# Substitutions at the Interface of a Minibinder for a Hemerythrin-like Domain

The surface that the binder covers is built from target helices and a neighboring loop. Its center is greasy, lined with proline, isoleucine, methionine, leucine and the ring of a phenylalanine, while lysine and glutamate side chains bring charge to one side. The target is a hemerythrin-like domain-containing protein from unclassified Bacteroidota, and the binder is a 64-residue minibinder. The structures and the binding effects described here were all calculated; none was measured, and whether any design really binds is unknown.

Target sequence: MKKIIEDLVNDHKLIVSLLDVIDKIDNSKNYEKDYFEKIIYVIKNFADKFHHGKEEEILYPYVVEHKGFSKENGPVAIMFIEHDEGRGYVKKASDELNKANSINKDVIISNLKLYSDLLRGHIYKEDNILFPMIDNVITDDENEQIFLLYQIVIKNNKEVIDNSIKHLKEL

Starting binder sequence: DEREQFLIALIEFAKADFEYRGGRALRFFGSFALEAFEQLKEITDDEELLEEFEEFLEEYEKNQ

Predicted starting complex, target first:
Amino acid sequence: MKKIIEDLVNDHKLIVSLLDVIDKIDNSKNYEKDYFEKIIYVIKNFADKFHHGKEEEILYPYVVEHKGFSKENGPVAIMFIEHDEGRGYVKKASDELNKANSINKDVIISNLKLYSDLLRGHIYKEDNILFPMIDNVITDDENEQIFLLYQIVIKNNKEVIDNSIKHLKEL
Amino acid sequence: DEREQFLIALIEFAKADFEYRGGRALRFFGSFALEAFEQLKEITDDEELLEEFEEFLEEYEKNQ
């Protein structure tokens, strides 16, 4: 398994830990606003901006341009759509949480659970099918060059990574 | 052989997507799995695999 794939699969392990937290949310329990803020922080900053950023800005454009993957019809296209769907669920949860009055926690919880359901299937397809397809067509030289780009993103997001790990431990 | 594995993987992706999503994304992006199957029929001799994929694609088209 090449480093550029292993790195993304390792991100998925942290994301799955977050999905496990979301799945355990109980509508009958009271949660502080801070509890949801930590979950949404990890989704927006770690899962989306950081992790999907590597996929959408580095890996997927590269394999579309150089490896015969279609931008418009196929697995990569579906991943972009699902990233946008996930952003929609998070936005609905975040907007409700940030209302000045009368926050409806059922709206927050339902949208987070929709996010979790989407992301589990999404990660399964990436880890078990799409990423192996990419790993088989990436050369060792391309792996080294693409990983240098990942290292820039990782360096620029060190605070997000550290905060997300801290939040996951608190949740 | 690499082409065969790539075509198989495209159809396997479509199967997983259908299982999780009922093929919603496939409906909007057309026919990559059907195109992969037509190409796979020309290069593989695995009749059991082809039968499995054909059954999947028939069910998929009924849900379009």
């Amino acid at each position: 398994m090449k480093k550029i794939i292993e790195d993304l699969v390792n991100d998925h392990k942290l994301i799955v830990s977050l999905l496990d937290v979301i799945d355990k949310i109980d509508n009958s329990k009271n949660y502080e606003k801070d509890y949801f803020e930590k979950i949404i922080y990890v989704i927006k900053n770690f899962a989306d901006k950081f992790h999907h950023g590597k996929e959408e800005e580095i890996l997927y454009p590269y394999v579309v341009e150089h490896k015969g993957f279609s931008k418009e019809n196929g697995p990569v296209a579906i991943m972009f759509i699902e990233h946008d769907e996930g952003r929609g669920y998070v936005k609905k949860a975040s907007d409700e949480l940030n209302k000045a009055n009368s926050i409806n926690k059922d709206v927050i919880i339902s949208n987070l659970k929709l996010y979790s359901d989407l992301l589990r299937g999404h990660i399964y397809k990436e880890d078990n099918i799409l990423f192996p397809m990419i790993d088989n067509v990436i050369t060792d030289d391309e792996n080294e060059q693409i990983f240098l780009l990942y290292q820039i993103v990782i360096k620029n997001n060190k605070e997000v990574i550290d905060n997300s790990i801290k939040h996951l431990k608190e949740l | 052989d690499e082409r065969e594995q790539f075509l198989i993987a495209l159809i396997e992706f479509a199967k997983a997507d259908f299982e999780y999503r009922g093929g919603r994304a496939l409906r909007f992006f057309g026919s990559f799995a059907l195109e992969a199957f037509e190409q796979l029929k020309e290069i593989t001799d695995d009749e059991e695999l082809l039968e499995e994929f054909e059954e999947f694609l028939e069910e998929y088209e009924k849900n379009q």

In the starting model, the binder's first helix supplies Phe6, Ala9, Leu10, Phe13, Ala16, Asp17, Tyr20 and Arg21. The loop that follows adds Ala25 and Phe29, and the second helix adds Phe32. Each variant below is compared with the reference, meaning the best design so far, which at first is this starting design.

## 1. Tyrosine in place of Phe32

Phe32 opens the binder's second helix and packs against the target's Asn73, Gly74, Pro75 and Ile78. The substitution keeps the aromatic ring and adds a hydroxyl group.

Predicted binding is greatly reduced, and the reference stays as it was. Tyr32 keeps only its contact with Gly74, although the binder's Arg21 gains one with Leu118. A likely reason is that the polar hydroxyl suits this greasy patch poorly.

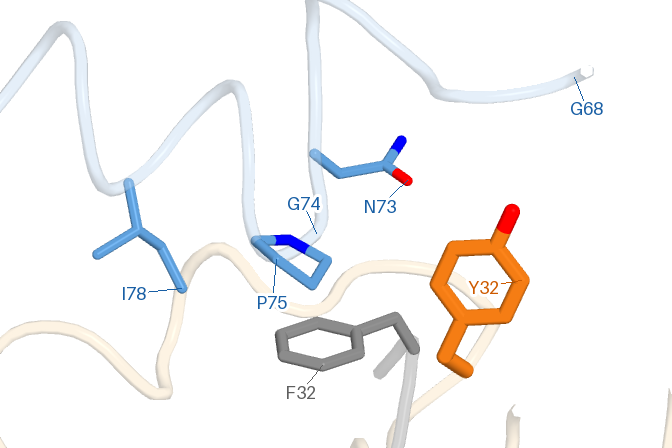
Tyrosine in place of the binder's Phe32 (old side chain gray, new one orange), near target residues Gly68, Asn73, Gly74, Pro75 and Ile78 (blue). Dashes in these pictures mark polar contacts in a single prediction; the discussion ignores those that don't recur across predictions.

## 2. Aspartate in place of Leu10

Leu10 sits in the first helix, against the target's Pro75 and Met133. Aspartate is similar in size but carries a negative charge.

This variant is expected to be a much weaker binder, so Leu10 is retained. Asp10 makes only faint contact with Gly74 and Pro75, and Met133 is lost. Arg21 also loses its salt bridge with Glu82, while small packing contacts shift elsewhere. The probable cause is a charge placed where the target offers nonpolar side chains.

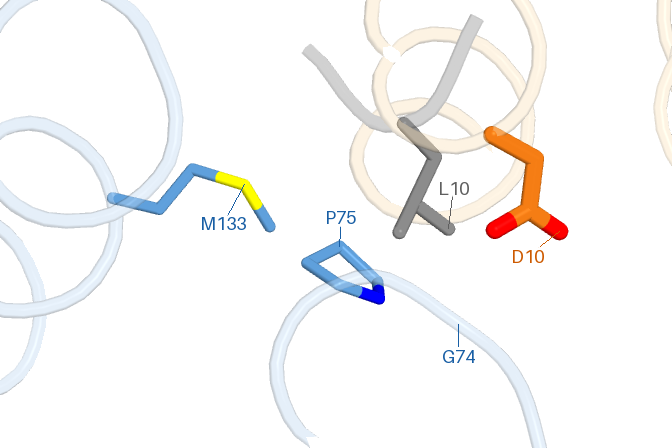
Aspartate in place of the binder's Leu10, near target residues Gly74, Pro75 and Met133.

## 3. Isoleucine in place of Phe13

Phe13 has the widest reach in the first helix, touching the target's Pro75, Ile78, Met79, Lys125, Ile129 and Leu130. Isoleucine is also nonpolar, but smaller and without a ring.

The model predicts a large loss of binding, and the reference is unchanged. Ile13 holds on to Pro75, Lys125 and Ile129 but gives up Ile78, Met79 and Leu130. The smaller side chain probably cannot fill the space that the phenylalanine occupied.

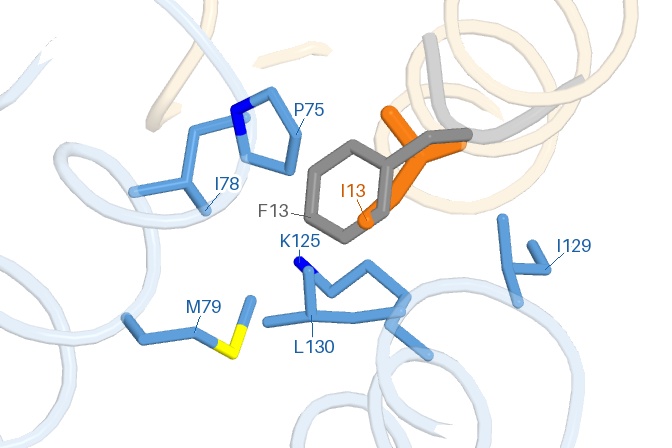
Isoleucine in place of the binder's Phe13, near target residues Pro75, Ile78, Met79, Lys125, Ile129 and Leu130.

## 4. Alanine in place of Leu10

This substitution returns to Leu10 and its contacts with Pro75 and Met133. Alanine stays nonpolar but removes most of the side chain.

Again, predicted binding is greatly reduced, and leucine remains in the reference. Ala10 only grazes Met133 and no longer reaches Pro75. Leu26 and Phe28 pick up contacts in the loop, while Ala25 and Phe29 lose some. Lack of charge is apparently not enough here; the side chain also seems to need bulk.

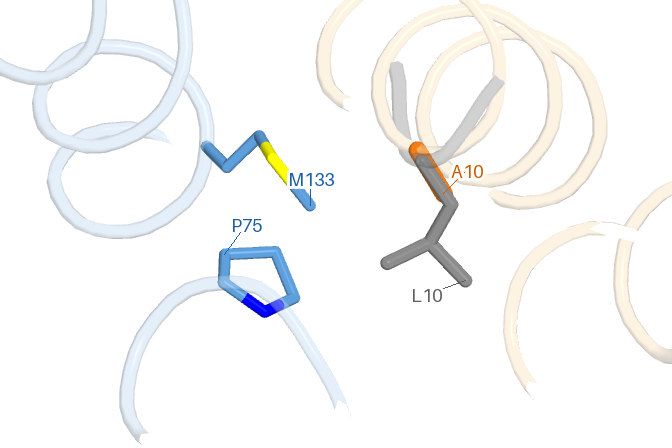
Alanine in place of the binder's Leu10, near target residues Pro75 and Met133.

## 5. Glycine in place of Ala9

Ala9, beside Leu10 in the first helix, packs against the target's Met133. Glycine removes its only side-chain carbon.

Predicted binding is improved, and Gly9 is carried forward into a new reference. The contacts do not explain this: Gly9 comes only marginally close to Ile129 and Met133, and the loop loses contacts from Ala25 to Ile78 and from Phe29 to Glu72.

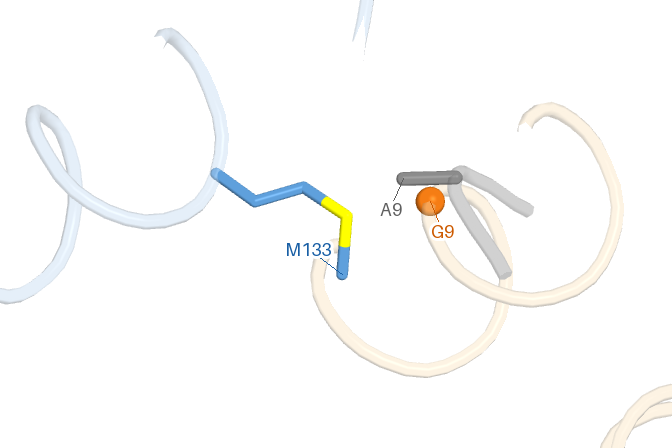
Glycine in place of the binder's Ala9, near target residue Met133.

## 6. Methionine in place of Phe32

Phe32 still packs against Asn73, Gly74, Pro75 and Ile78. Methionine tests a flexible, nonpolar side chain in place of the ring.

The variant is expected to be a weaker binder than the reference, which keeps Phe32. Met32 retains Asn73 and Gly74 but loses Pro75 and Ile78, and Ser31 loses a hydrogen bond to Asn73. As with tyrosine, the contacts with Pro75 and Ile78 disappear, which may account for much of the loss.

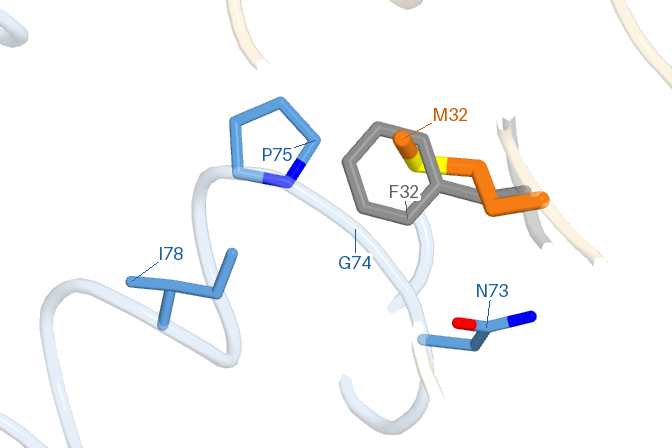
Methionine in place of the binder's Phe32, near target residues Asn73, Gly74, Pro75 and Ile78.

## 7. Tyrosine in place of Phe6 and Phe13, threonine in place of Ala16

Three first-helix residues change together. Phe6 packs on the target's Phe69 and Met133, Phe13 covers its broad nonpolar patch, and Ala16 lies at the edge of contact with Tyr124, Lys125 and Ile129.

Together, the substitutions reduce predicted binding, and none is adopted. Tyr6 keeps both of its contacts, Tyr13 loses only Leu130, and Thr16 packs more firmly on its three neighbors. The added hydroxyl groups may be poorly suited to this largely nonpolar surface, but the combination cannot show which one matters.

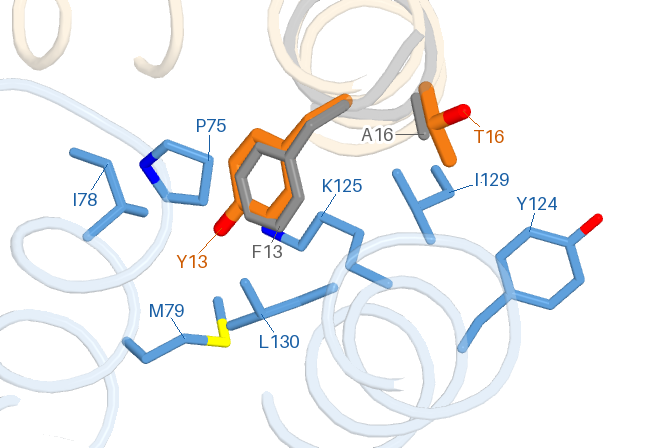
Tyrosine in place of the binder's Phe13 and threonine in place of Ala16, near target residues Pro75, Ile78, Met79, Tyr124, Lys125, Ile129 and Leu130.

## 8. Phenylalanine in place of Tyr20, asparagine in place of Phe28, glutamate in place of Gln39

Tyr20, late in the first helix, packs against the target's Gly121 and Tyr124. Phe28, in the loop, touches Ile81, while Gln39, in the second helix, has no steady target contact.

The combined variant is expected to be a stronger binder, and all three substitutions enter the new reference. Phe20 keeps both contacts, Asn28 lets go of Ile81, and Glu39 remains clear of the target. Asn73 also loses contacts with Phe29 and Ser31. The contacts do not explain the gain, and credit cannot be divided among the three.

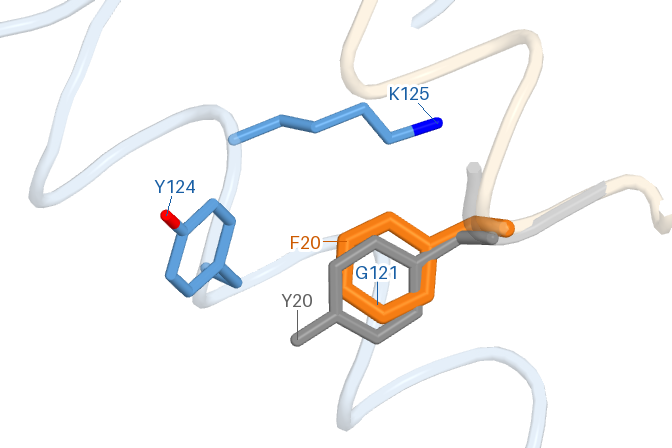
Phenylalanine in place of the binder's Tyr20, near target residues Gly121, Tyr124 and Lys125.

## 9. Leucine in place of Phe29

Phe29 is a loop residue that packs against the target's Ala77, Ile78 and Ile81. Leucine is smaller but equally free of charge.

Predicted binding is essentially unchanged, and the reference keeps Phe29. Leu29 holds all three contacts and adds Asn73, while Gln5 gains a hydrogen bond to Asn136. Nonpolar character seems to matter more here than an aromatic ring.

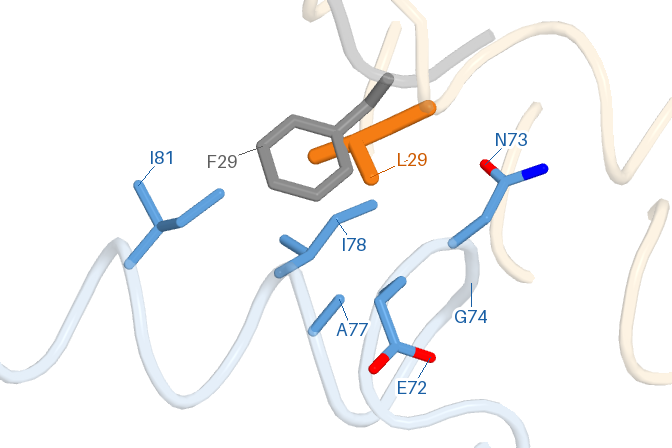
Leucine in place of the binder's Phe29, near target residues Glu72, Asn73, Gly74, Ala77, Ile78 and Ile81.

## 10. Glutamine in place of Glu12

Glu12 is a first-helix residue that comes only marginally close to the target's Ile129. Glutamine removes its charge with little change in size.

There is no clear change in predicted binding, and Glu12 stays. Gln12 has the same slight contact, and Ser31 gains a hydrogen bond to Asn73. A side chain so lightly engaged probably has little influence.

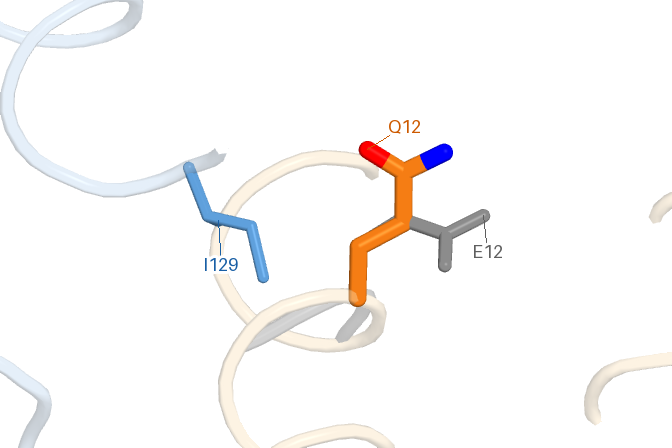
Glutamine in place of the binder's Glu12, near target residue Ile129.

## 11. Arginine in place of Asp17

Asp17, in the first helix, forms a salt bridge with the target's Lys125 and touches Ile78. It also lies near Glu82, which has the same charge. Arginine reverses the charge at this position.

The computed effect is reduced binding, so Asp17 remains. Arg17 forms a salt bridge with Glu82 and packs on Ile78 and Lys125. The new ionic pair apparently does not make up for losing the one with Lys125.

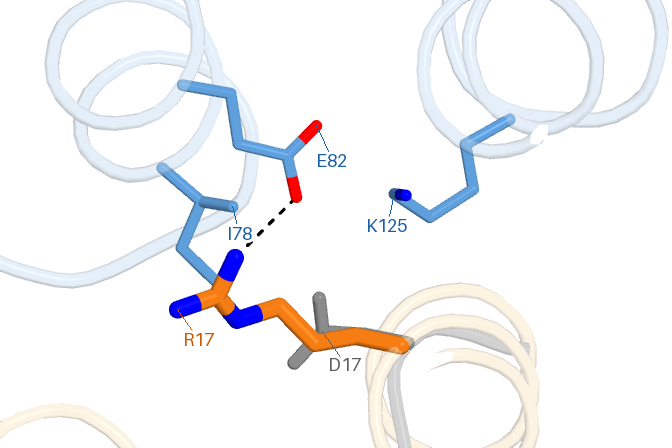
Arginine in place of the binder's Asp17, near target residues Ile78, Glu82 and Lys125.

## 12. Lysine in place of Asp17

The same aspartate, paired with Lys125 and close to Glu82, is now exchanged for the other common positively charged side chain.

This time the predicted loss is large, and the reference stands. Lys17 pairs with Glu82 but lies near Lys125, whose charge matches its own, and Arg21 loses its salt bridge with Glu82. Repulsion and the lost pairing with Lys125 are plausible causes.

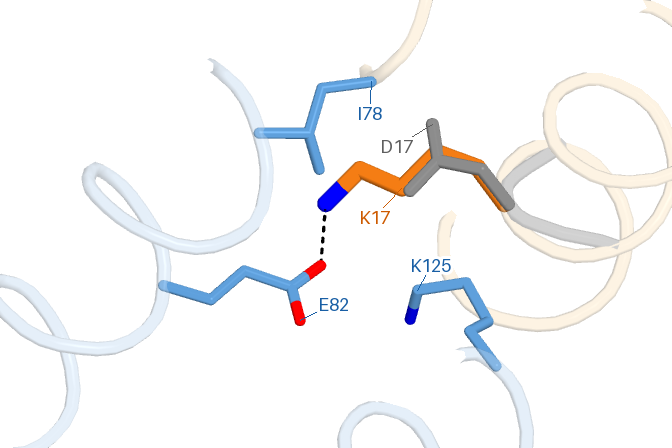
Lysine in place of the binder's Asp17, near target residues Ile78, Glu82 and Lys125.

## 13. Proline in place of Ala25

Ala25 lies in the binder's loop and, in the current reference, has no steady contact with the target. Proline restricts the backbone more than alanine does.

Predicted binding is improved, and Pro25 joins the reference. It makes no steady target contact itself, but Phe29 now packs on Asn73 and Ser31 forms a hydrogen bond to the same residue. A stiffer loop may favor these neighboring contacts, though the model does not establish that.

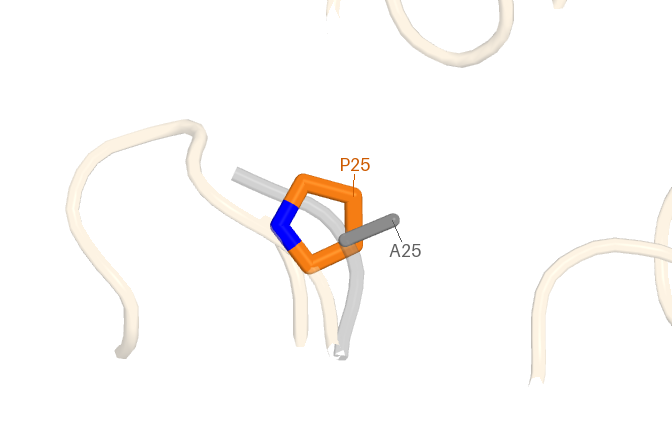
Proline in place of the binder's Ala25, with no target residue close enough to be drawn.

## 14. Lysine in place of Glu12

Glu12 still has only a marginal contact with Ile129. Lysine reverses its charge.

Predicted binding stays about the same, and glutamate is kept. Lys12 has the same faint contact, consistent with a position where the target is little affected by charge.

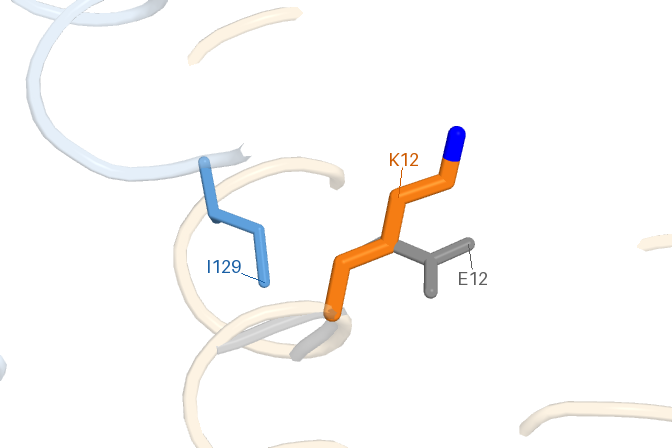
Lysine in place of the binder's Glu12, near target residue Ile129.

## 15. Phenylalanine in place of Leu26

Leu26, in the loop, packs against the target's Ile78 and Ile81. Phenylalanine offers a larger nonpolar side chain.

The variant is expected to be a weaker binder, and Leu26 is retained. Phe26 keeps Ile81 but loses Ile78, so the bulkier ring probably fits less well.

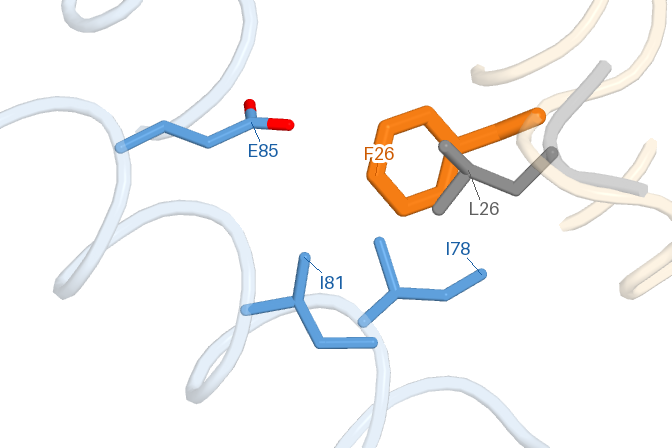
Phenylalanine in place of the binder's Leu26, near target residues Ile78, Ile81 and Glu85.

## 16. Serine in place of Asp17

Asp17 still forms its salt bridge with Lys125 beside Glu82. Serine is smaller, polar and uncharged.

Predicted binding is reduced, and the aspartate stays in the reference. Ser17 makes a hydrogen bond to Lys125, but Arg21 loses its salt bridge with Glu82 and Glu2 loses its packing on Val137. Without a negative charge, position 17 can no longer form an ionic pair with Lys125, a likely contributor to the loss.

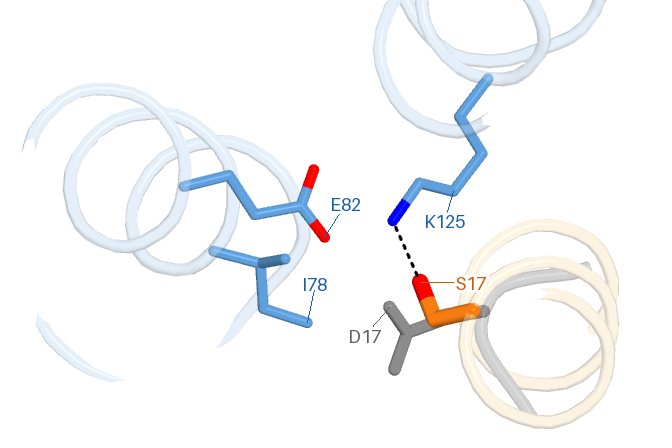
Serine in place of the binder's Asp17, near target residues Ile78, Glu82 and Lys125.

## 17. Methionine in place of Asp1, lysine in place of Glu12, proline in place of Arg27

Asp1, at the start of the chain, and Arg27, in the loop, have no steady target contact. Glu12 has its usual slight touch on Ile129.

As a group, these substitutions leave predicted binding about unchanged, and none is carried forward. Met1 and Pro27 remain out of contact, and Lys12 still only skims Ile129. Sparse contact before and after fits the small net effect.

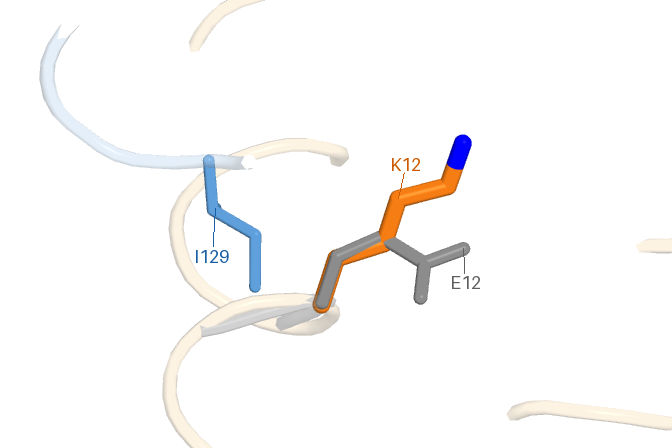
Lysine in place of the binder's Glu12, near target residue Ile129, in the variant that also changes Asp1 and Arg27.

## 18. Leucine in place of Phe13, asparagine in place of Ala16, methionine in place of Phe29

Phe13 spans Pro75, Ile78, Met79, Lys125, Ile129 and Leu130. Ala16 lightly touches Tyr124, Lys125 and Ile129, and Phe29 packs on Asn73, Ala77, Ile78 and Ile81.

The combination is expected to be a much weaker binder, and the reference is kept. Leu13 loses Ile78 and Met79, Asn16 packs on its three neighbors, and Met29 preserves every contact of Phe29. Elsewhere, Glu2 loses Val137, and Phe20 loses Tyr124 and Lys125. The smaller side chain at position 13 may contribute, but the three effects cannot be separated.

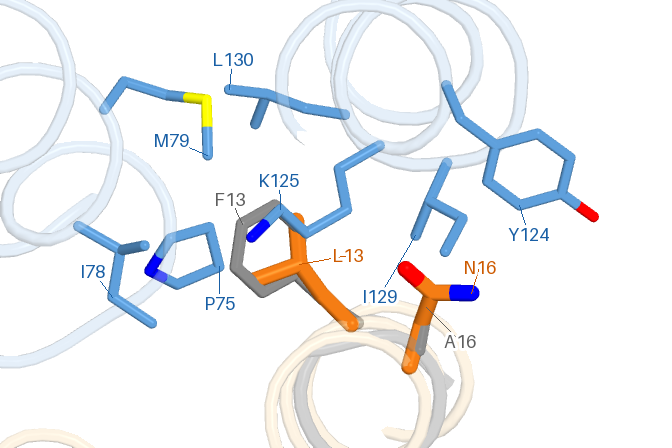
Leucine in place of the binder's Phe13 and asparagine in place of Ala16, near target residues Pro75, Ile78, Met79, Tyr124, Lys125, Ile129 and Leu130.

## The resulting design

The best design is the reference reached with proline at position 25. It combines Gly9, Phe20, Pro25, Asn28 and Glu39, and its predicted binding is much improved over the starting design.

Final binder sequence: DEREQFLIGLIEFAKADFEFRGGRPLRNFGSFALEAFEELKEITDDEELLEEFEEFLEEYEKNQ

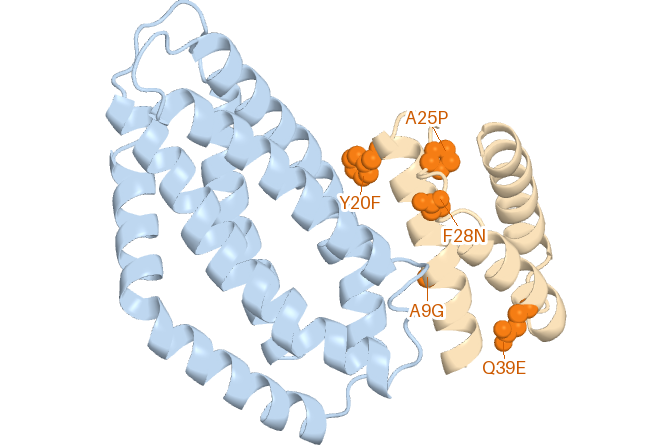
The whole final complex, with the target in pale blue, the binder in pale orange and the side chains that differ from the start as orange spheres.

## What this target wants from a binder

The predictions favor a nonpolar core carried by positions 10, 13 and 32. Position 10 wants leucine: both a charged side chain and a very small one are costly. Position 13 favors phenylalanine, which covers the patch from Pro75 to Leu130. Isoleucine alone is much worse there, while tyrosine and leucine were tried only within losing combinations. Position 32 also favors phenylalanine, since tyrosine and methionine both lose Pro75 and Ile78.

Beside this core, position 17 calls for a negative charge facing the target's Lys125; arginine, lysine and serine all reduce predicted binding. In the loop, leucine suits position 26 better than phenylalanine, whereas position 29 accepts either phenylalanine or leucine.

Direct contact is not the whole story. Glycine at position 9 and proline at position 25 each improve the prediction without strong contacts of their own. The benefit of Phe20, Asn28 and Glu39 belongs to the group, not to any one of them. Position 12 appears tolerant, so changes there promise little. Above all, the predictions advise against placing charge at position 10, trimming the large side chains of the core, or giving up the negative charge that meets Lys125.